The starting design was an 80-residue minibinder whose second and third helices lay against a mostly helical face of a bacterial SCP2 domain-containing protein. All structures and effects described here were computed, and none was confirmed by experiment.

Target sequence: MGIKFATDEWGKALMEAVNSSEAYAKAASHWEGDFYFITTAGPGMAKDTYLYLDLWHGKARDAYMVDDPTSKSVAFELRAPIDVWRKVMEKKIDPIRGIMTGQLKLKGNMMTVLKSPKAATELVGCAMKVDTEWPA

Starting design: NHYSDEEVARVFRIVLRRAKKRIKEAGDPEDPDEFYDELTAAFVEELEKMGFDEEMNERVLQLFFPFAKGALTEMERAQQ

Modelled complex:
Amino acid sequence: MGIKFATDEWGKALMEAVNSSEAYAKAASHWEGDFYFITTAGPGMAKDTYLYLDLWHGKARDAYMVDDPTSKSVAFELRAPIDVWRKVMEKKIDPIRGIMTGQLKLKGNMMTVLKSPKAATELVGCAMKVDTEWPA
Amino acid sequence: NHYSDEEVARVFRIVLRRAKKRIKEAGDPEDPDEFYDELTAAFVEELEKMGFDEEMNERVLQLFFPFAKGALTEMERAQQ
């Protein structure tokens, strides 16, 4: 059995993968901005879930699930249903294209995200290294 | 709005031309997703260099998004 998606364990596994990736460190070396990665309620997801990920200068400084998303102010929110997140991690949806077409809903400075495609690609690559258990 | 539609379209065309030139000089990627990502990054960087305010940038990006989606669709069809 893998690591259940949208859990503290999953977030910590992602952070470990990010912090072990030289490719991510290079691609995101100048990145400044923390995230909520939000999975909207739907089939397999009883409620919206919020994964906090503190991305800074090529590292993830913290990662955990948040119950009350108003408890902190984050630089970016990226929101999508679980089937979209799964497709991103299967490389069926490019994250930059997904943002531009609205499949991924971004809140935050759009131009900052759009000019960092290699960082986005490498972050997805890190997420793909997590042995993810998807809900049925 | 501080800018007319014609002013926005002019900026869009200038920025798009500069972004396309950068991609061509770097070598066109064969992968449609890589091309789309690189064109978008180049477009945003060239737009930033022009130093406009948030209104112009937002309105120019609203012209770019459907253009880029159309260009990607054509590349994918050509590879089938």

At one end of the site, binder Val44, Leu47, Asn57 and Leu61 surrounded target Met111, and binder Glu48 formed a salt bridge with target Lys115. In the middle, binder Tyr36, Phe64 and Phe65 covered target Met100. At the other end, binder Asp33 and Glu76 paired with target Arg97. Each step mutated the working design, meaning the best binder up to that point.

## Step 1: F64L

Phe64, which rested on target Met100 from helix 3, was changed to leucine. The variant scored below the starting design and was dropped. It could not be placed reliably on the target, so poorer coverage of the methionine was only a possible explanation.

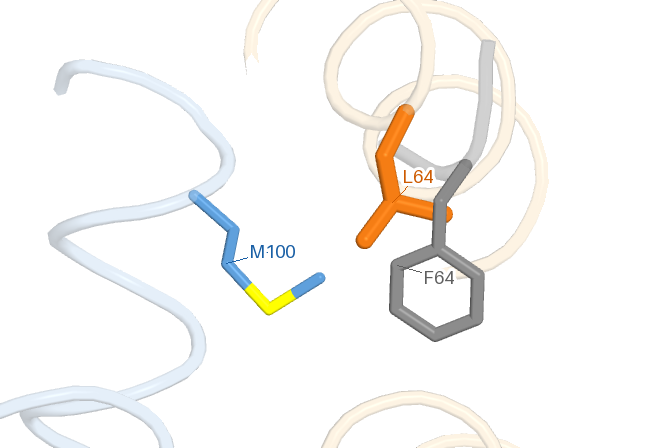
F64L beside target Met100, with the old side chain in gray, the new one in orange and the target in blue. Dashes in these pictures mark polar contacts in a single prediction; the description keeps to bonds found in a majority of the models.

## Step 2: D37H

Histidine replaced Asp37 in helix 2, which touched target Pro117 and lay near the similarly charged target Asp94. The predicted effect was strongly positive, and the mutation was kept. His37 hydrogen-bonded to Asp94 and fitted against target Asp94, Ile96 and Pro117. It probably both relieved a repulsion and supplied a ring suited to this partly polar, partly hydrophobic patch.

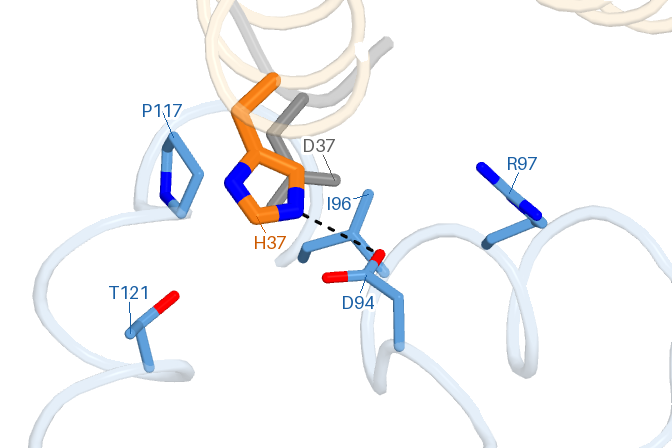
D37H among target Asp94, Ile96, Arg97, Pro117 and Thr121.

## Step 3: A41L

Ala41 in helix 2, next to target Lys115 and Pro117, became leucine. The effect was neutral, leaving the working design unchanged. Leu41 touched only Lys115. Binder Phe65 gained target Met110, while Glu45 and Glu48 lost some packing, so gains and losses may have cancelled.

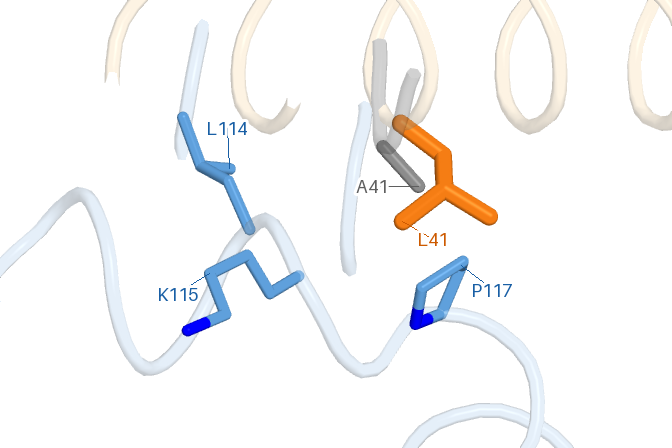
A41L with target Leu114, Lys115 and Pro117.

## Step 4: H37V

Valine took the place of His37, the partner of target Asp94, Ile96 and Pro117. This variant scored far below the working design. Only the Pro117 contact survived at this position, suggesting that a short apolar side chain could replace neither the reach of histidine nor its hydrogen bond.

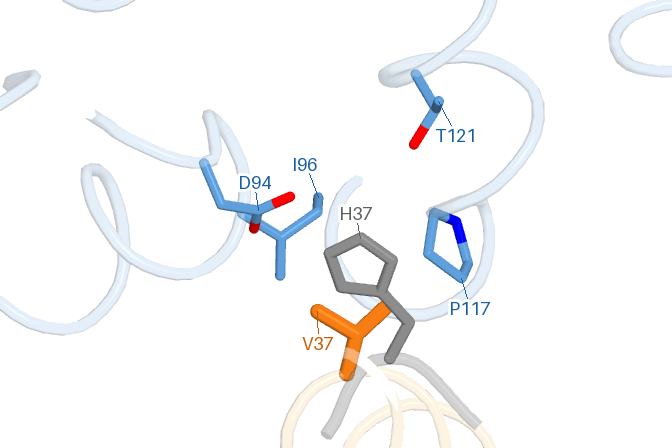
H37V facing target Asp94, Ile96, Pro117 and Thr121.

## Step 5: L47K

Leu47, on helix 2 against target Met111, was mutated to lysine. A large negative effect was predicted, and leucine stayed. No dependable model of the complex emerged, but a charge was plausibly ill suited to the hydrophobic cluster around Met111.

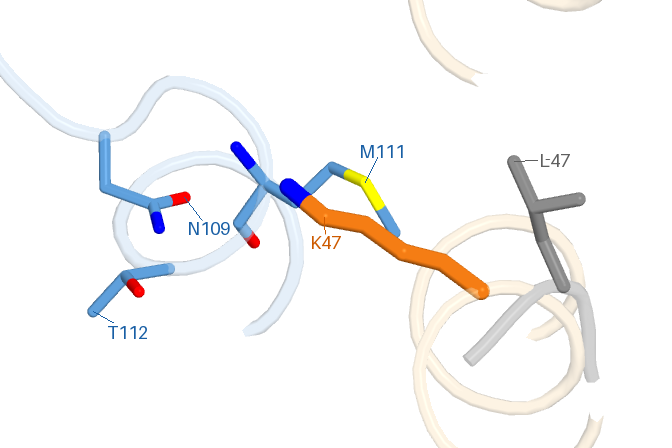
L47K laid onto the earlier design's pose, near target Asn109, Met111 and Thr112.

## Step 6: F64M

Phe64, still on target Met100, was exchanged for methionine. The result scored below the working design. Met64 kept that contact, but binder Phe65 lost target Leu114, while binder Leu61 gained target Met110. As leucine had also fared worse, the position appeared to favor a broad, rigid ring.

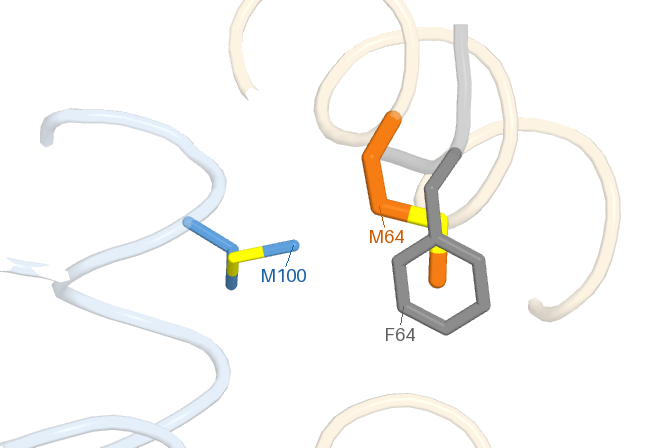
F64M next to target Met100.

## Step 7: L72I

Leu72 in helix 3, which lay along target Arg97, became isoleucine. The variant scored level with the working design and was not kept. Ile72 made the same contact, so side-chain branching seemed unimportant here.

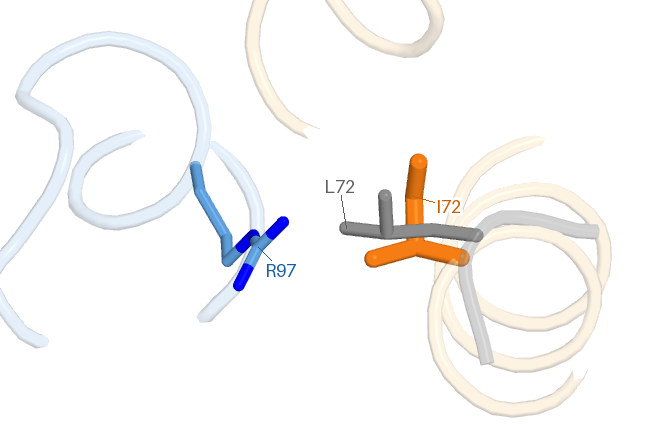
L72I alongside target Arg97.

## Step 8: K69D

Aspartate replaced Lys69, a helix 3 residue with no consistent target partner. The predicted effect was positive, and the mutation entered the working design. Asp69 formed a salt bridge with target Arg97, which also gained a hydrogen bond from binder Thr73, and binder Phe65 reached target Met110. Reversing the charge likely made this surface more complementary to the arginine.

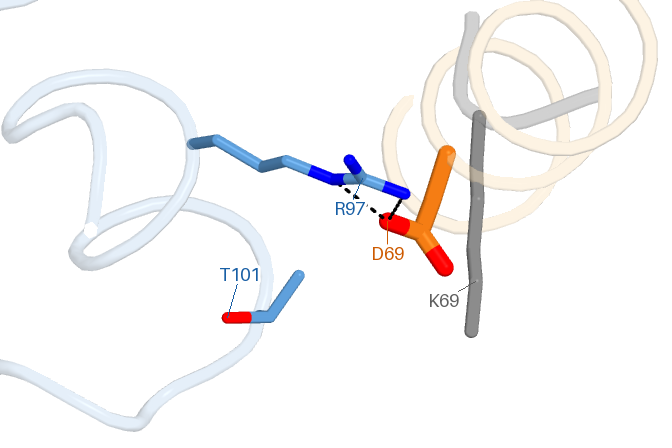
K69D with target Arg97 and Thr101.

## Step 9: D28I

Asp28, a loop residue without lasting contact with the target, was changed to isoleucine. No appreciable effect was predicted, and aspartate stayed. Ile28 likewise remained clear of the interface, which probably explained the indifference.

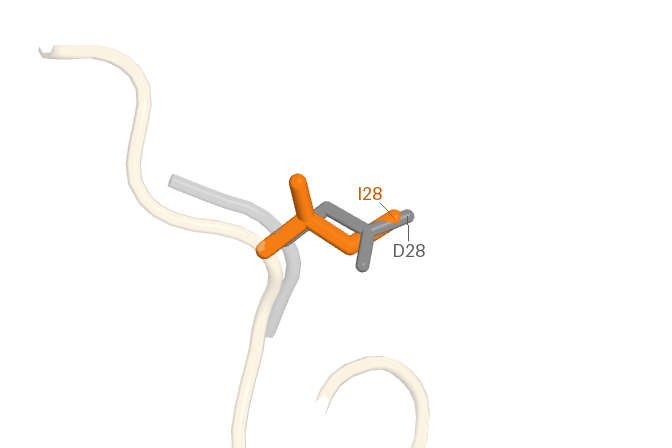
D28I, with no target residue close enough to be drawn.

## Step 10: L72V

Leu72, beside target Arg97, was shortened to valine. The two designs scored about equally, so the working design stood. Val72 still reached the arginine, suggesting that a smaller side chain sufficed, although binder Ala41 lost touch with target Pro117.

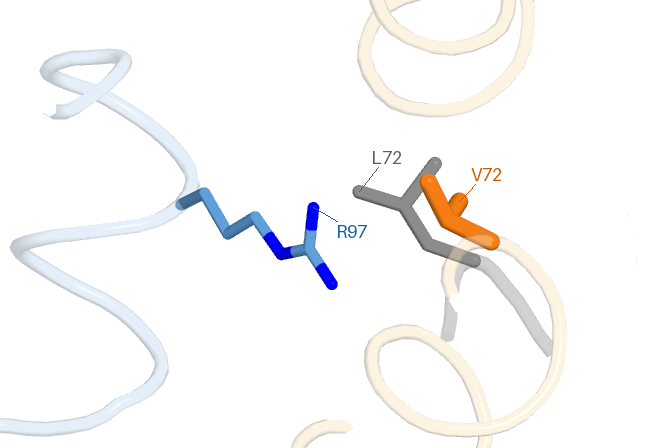
L72V against target Arg97.

## Step 11: H37K

His37, hydrogen-bonded to target Asp94 and nestled against Ile96 and Pro117, became lysine. The predicted effect was negative, and histidine was retained. Lys37 kept Pro117, formed a salt bridge with Asp94 and hydrogen-bonded to target Thr121, but neither it nor binder Tyr36 now touched Ile96. The new polar links apparently did not make up for the ring's packing.

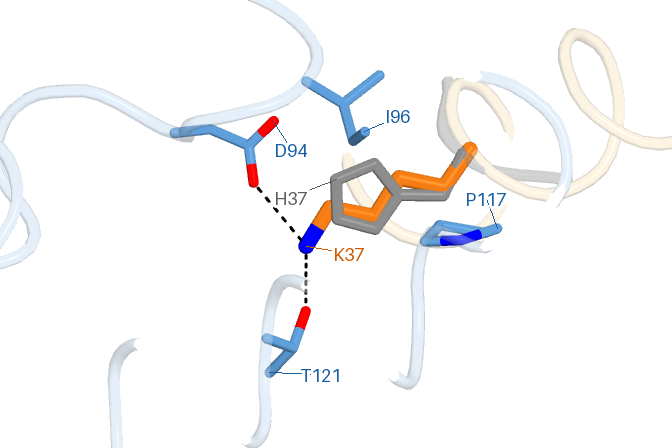
H37K among target Asp94, Ile96, Pro117 and Thr121.

## Step 12: Y36L

Leucine replaced Tyr36 in helix 2, which contacted target Ile96, Arg97 and Met100. The variant scored above the working design and succeeded it. Leu36 kept Arg97 and Met100 but gave up Ile96, while binder Asp33 met target Asp94 and binder Ala68 met Met100. The smaller side chain may have let both helices settle closer.

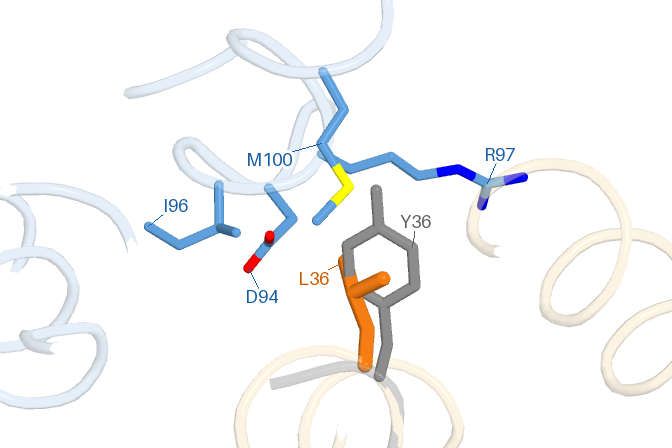
Y36L with target Asp94, Ile96, Arg97 and Met100.

## Step 13: D33I and L72V

Asp33 in helix 2, now against target Asp94, became isoleucine, and Leu72, on target Arg97, became valine. Their joint predicted effect was positive, and both were carried forward. Each new residue touched the same partner as before. Since L72V had been neutral earlier, removing the repulsion between the aspartates was the likelier cause, though D33I was never tested alone.

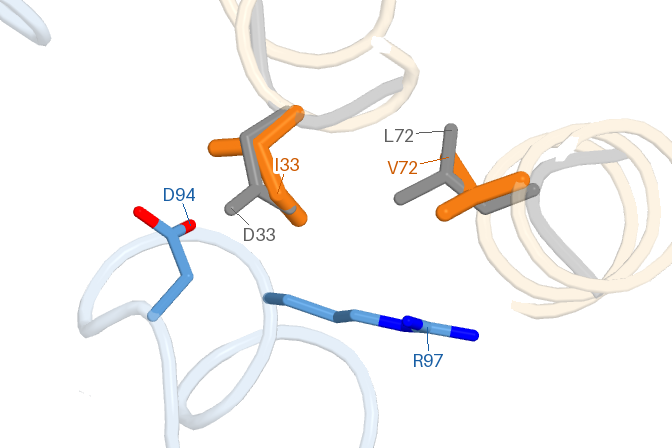
D33I and L72V near target Asp94 and Arg97.

## Step 14: F65Y

Phe65 in helix 3, spanning target Met100, Met110 and Leu114, was changed to tyrosine. The effect was neutral, and the mutation was left out. Tyr65 held Met100 and Leu114 but not Met110, and binder Ala68 lost Met100. The shared ring presumably preserved enough of the packing.

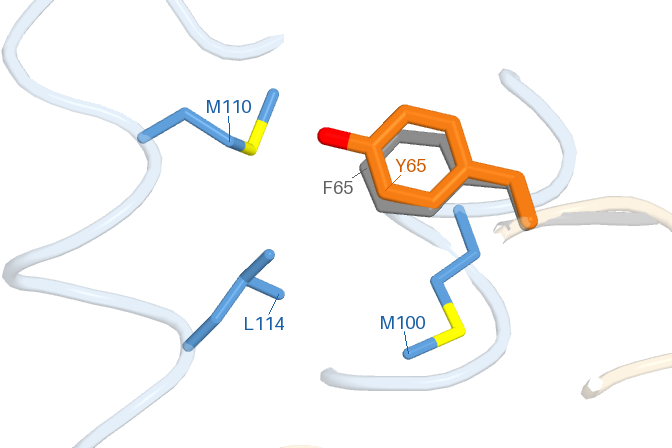
F65Y over target Met100, Met110 and Leu114.

## Step 15: E38A and N57Q

Glu38 in helix 2, lacking a regular target contact, became alanine, and Asn57 in helix 3, bordering target Met111, became glutamine. The pair scored on a par with the working design and was not adopted. Ala38 remained unengaged, Gln57 kept Met111, and binder Leu61 gained target Met110. The interface seemed to have changed too little to matter.

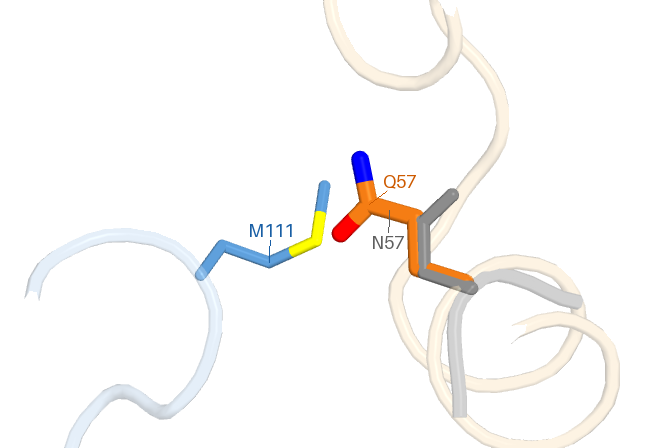
N57Q beside target Met111.

## Step 16: H37P

Proline was substituted for His37, which still engaged target Asp94, Ile96 and Pro117. The variant scored far below the working design. Like valine, Pro37 reached only Pro117, and binder Ile33 also lost Asp94. Those losses were the probable cause, perhaps compounded by proline disturbing helix 2.

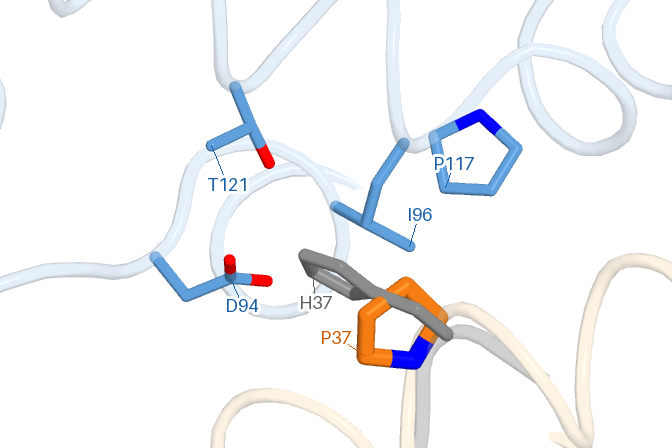
H37P facing target Asp94, Ile96, Pro117 and Thr121.

## Step 17: I33N and A41V

Ile33, against target Asp94, became asparagine, and Ala41, which only grazed target Leu114, Lys115 and Pro117, became valine. The predicted effect was negligible, and neither was kept. Asn33 still touched Asp94, and Val41 rested on Lys115 and Pro117. Unless the mutations offset each other, position 33 depended less on hydrophobicity than on the absence of negative charge.

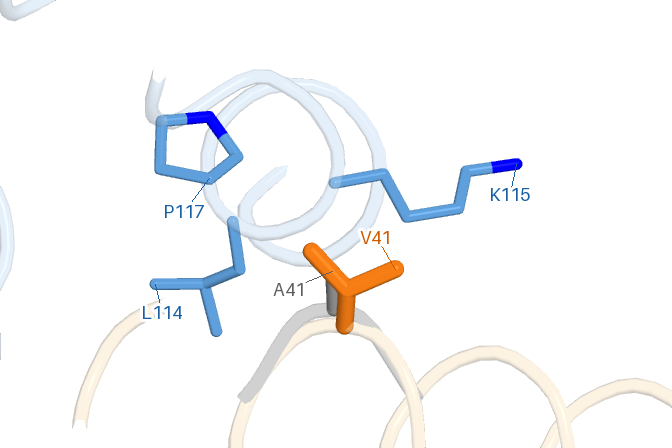
A41V with target Leu114, Lys115 and Pro117.

## The final design

The best design overall came from step 13 and carried D33I, Y36L, D37H, K69D and L72V. It scored far above the start, and its interface was predicted with confidence.

Final design: NHYSDEEVARVFRIVLRRAKKRIKEAGDPEDPIEFLHELTAAFVEELEKMGFDEEMNERVLQLFFPFADGAVTEMERAQQ

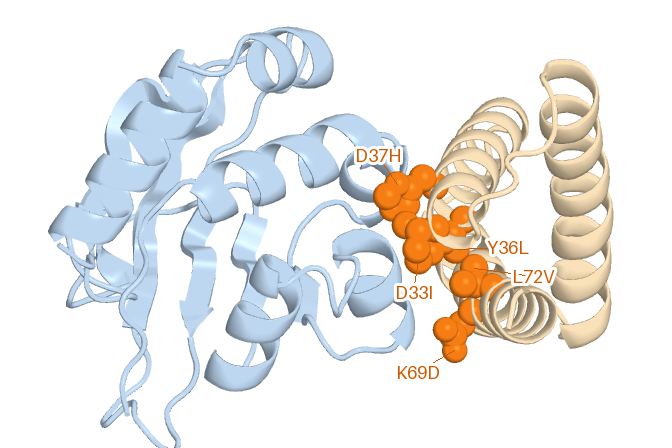
The final complex, with the target in pale blue, the binder in pale orange and the side chains that differ from the start as orange spheres.

The predictions favored histidine at binder position 37, where it could hydrogen-bond to target Asp94 while packing against Ile96 and Pro117. Around target Met100, they preferred phenylalanine at 64 and leucine over tyrosine at 36, and accepted either phenylalanine or tyrosine at 65. Target Arg97 was best served by aspartate at 69, alongside binder Thr73 and Glu76. Target Met111 sat among binder Val44, Leu47 and Leu61, a hydrophobic group in which only position 47 was tested. Positions 28, 38, 41, 57 and 72 tolerated the mutations tried.

The predictions argued against acidic residues near target Asp94, at 37 and probably at 33. They also disfavored replacing His37 with lysine or, more severely, with valine or proline, trading the ring at 64 for leucine or methionine, and placing lysine at 47 in the hydrophobic cluster around target Met111.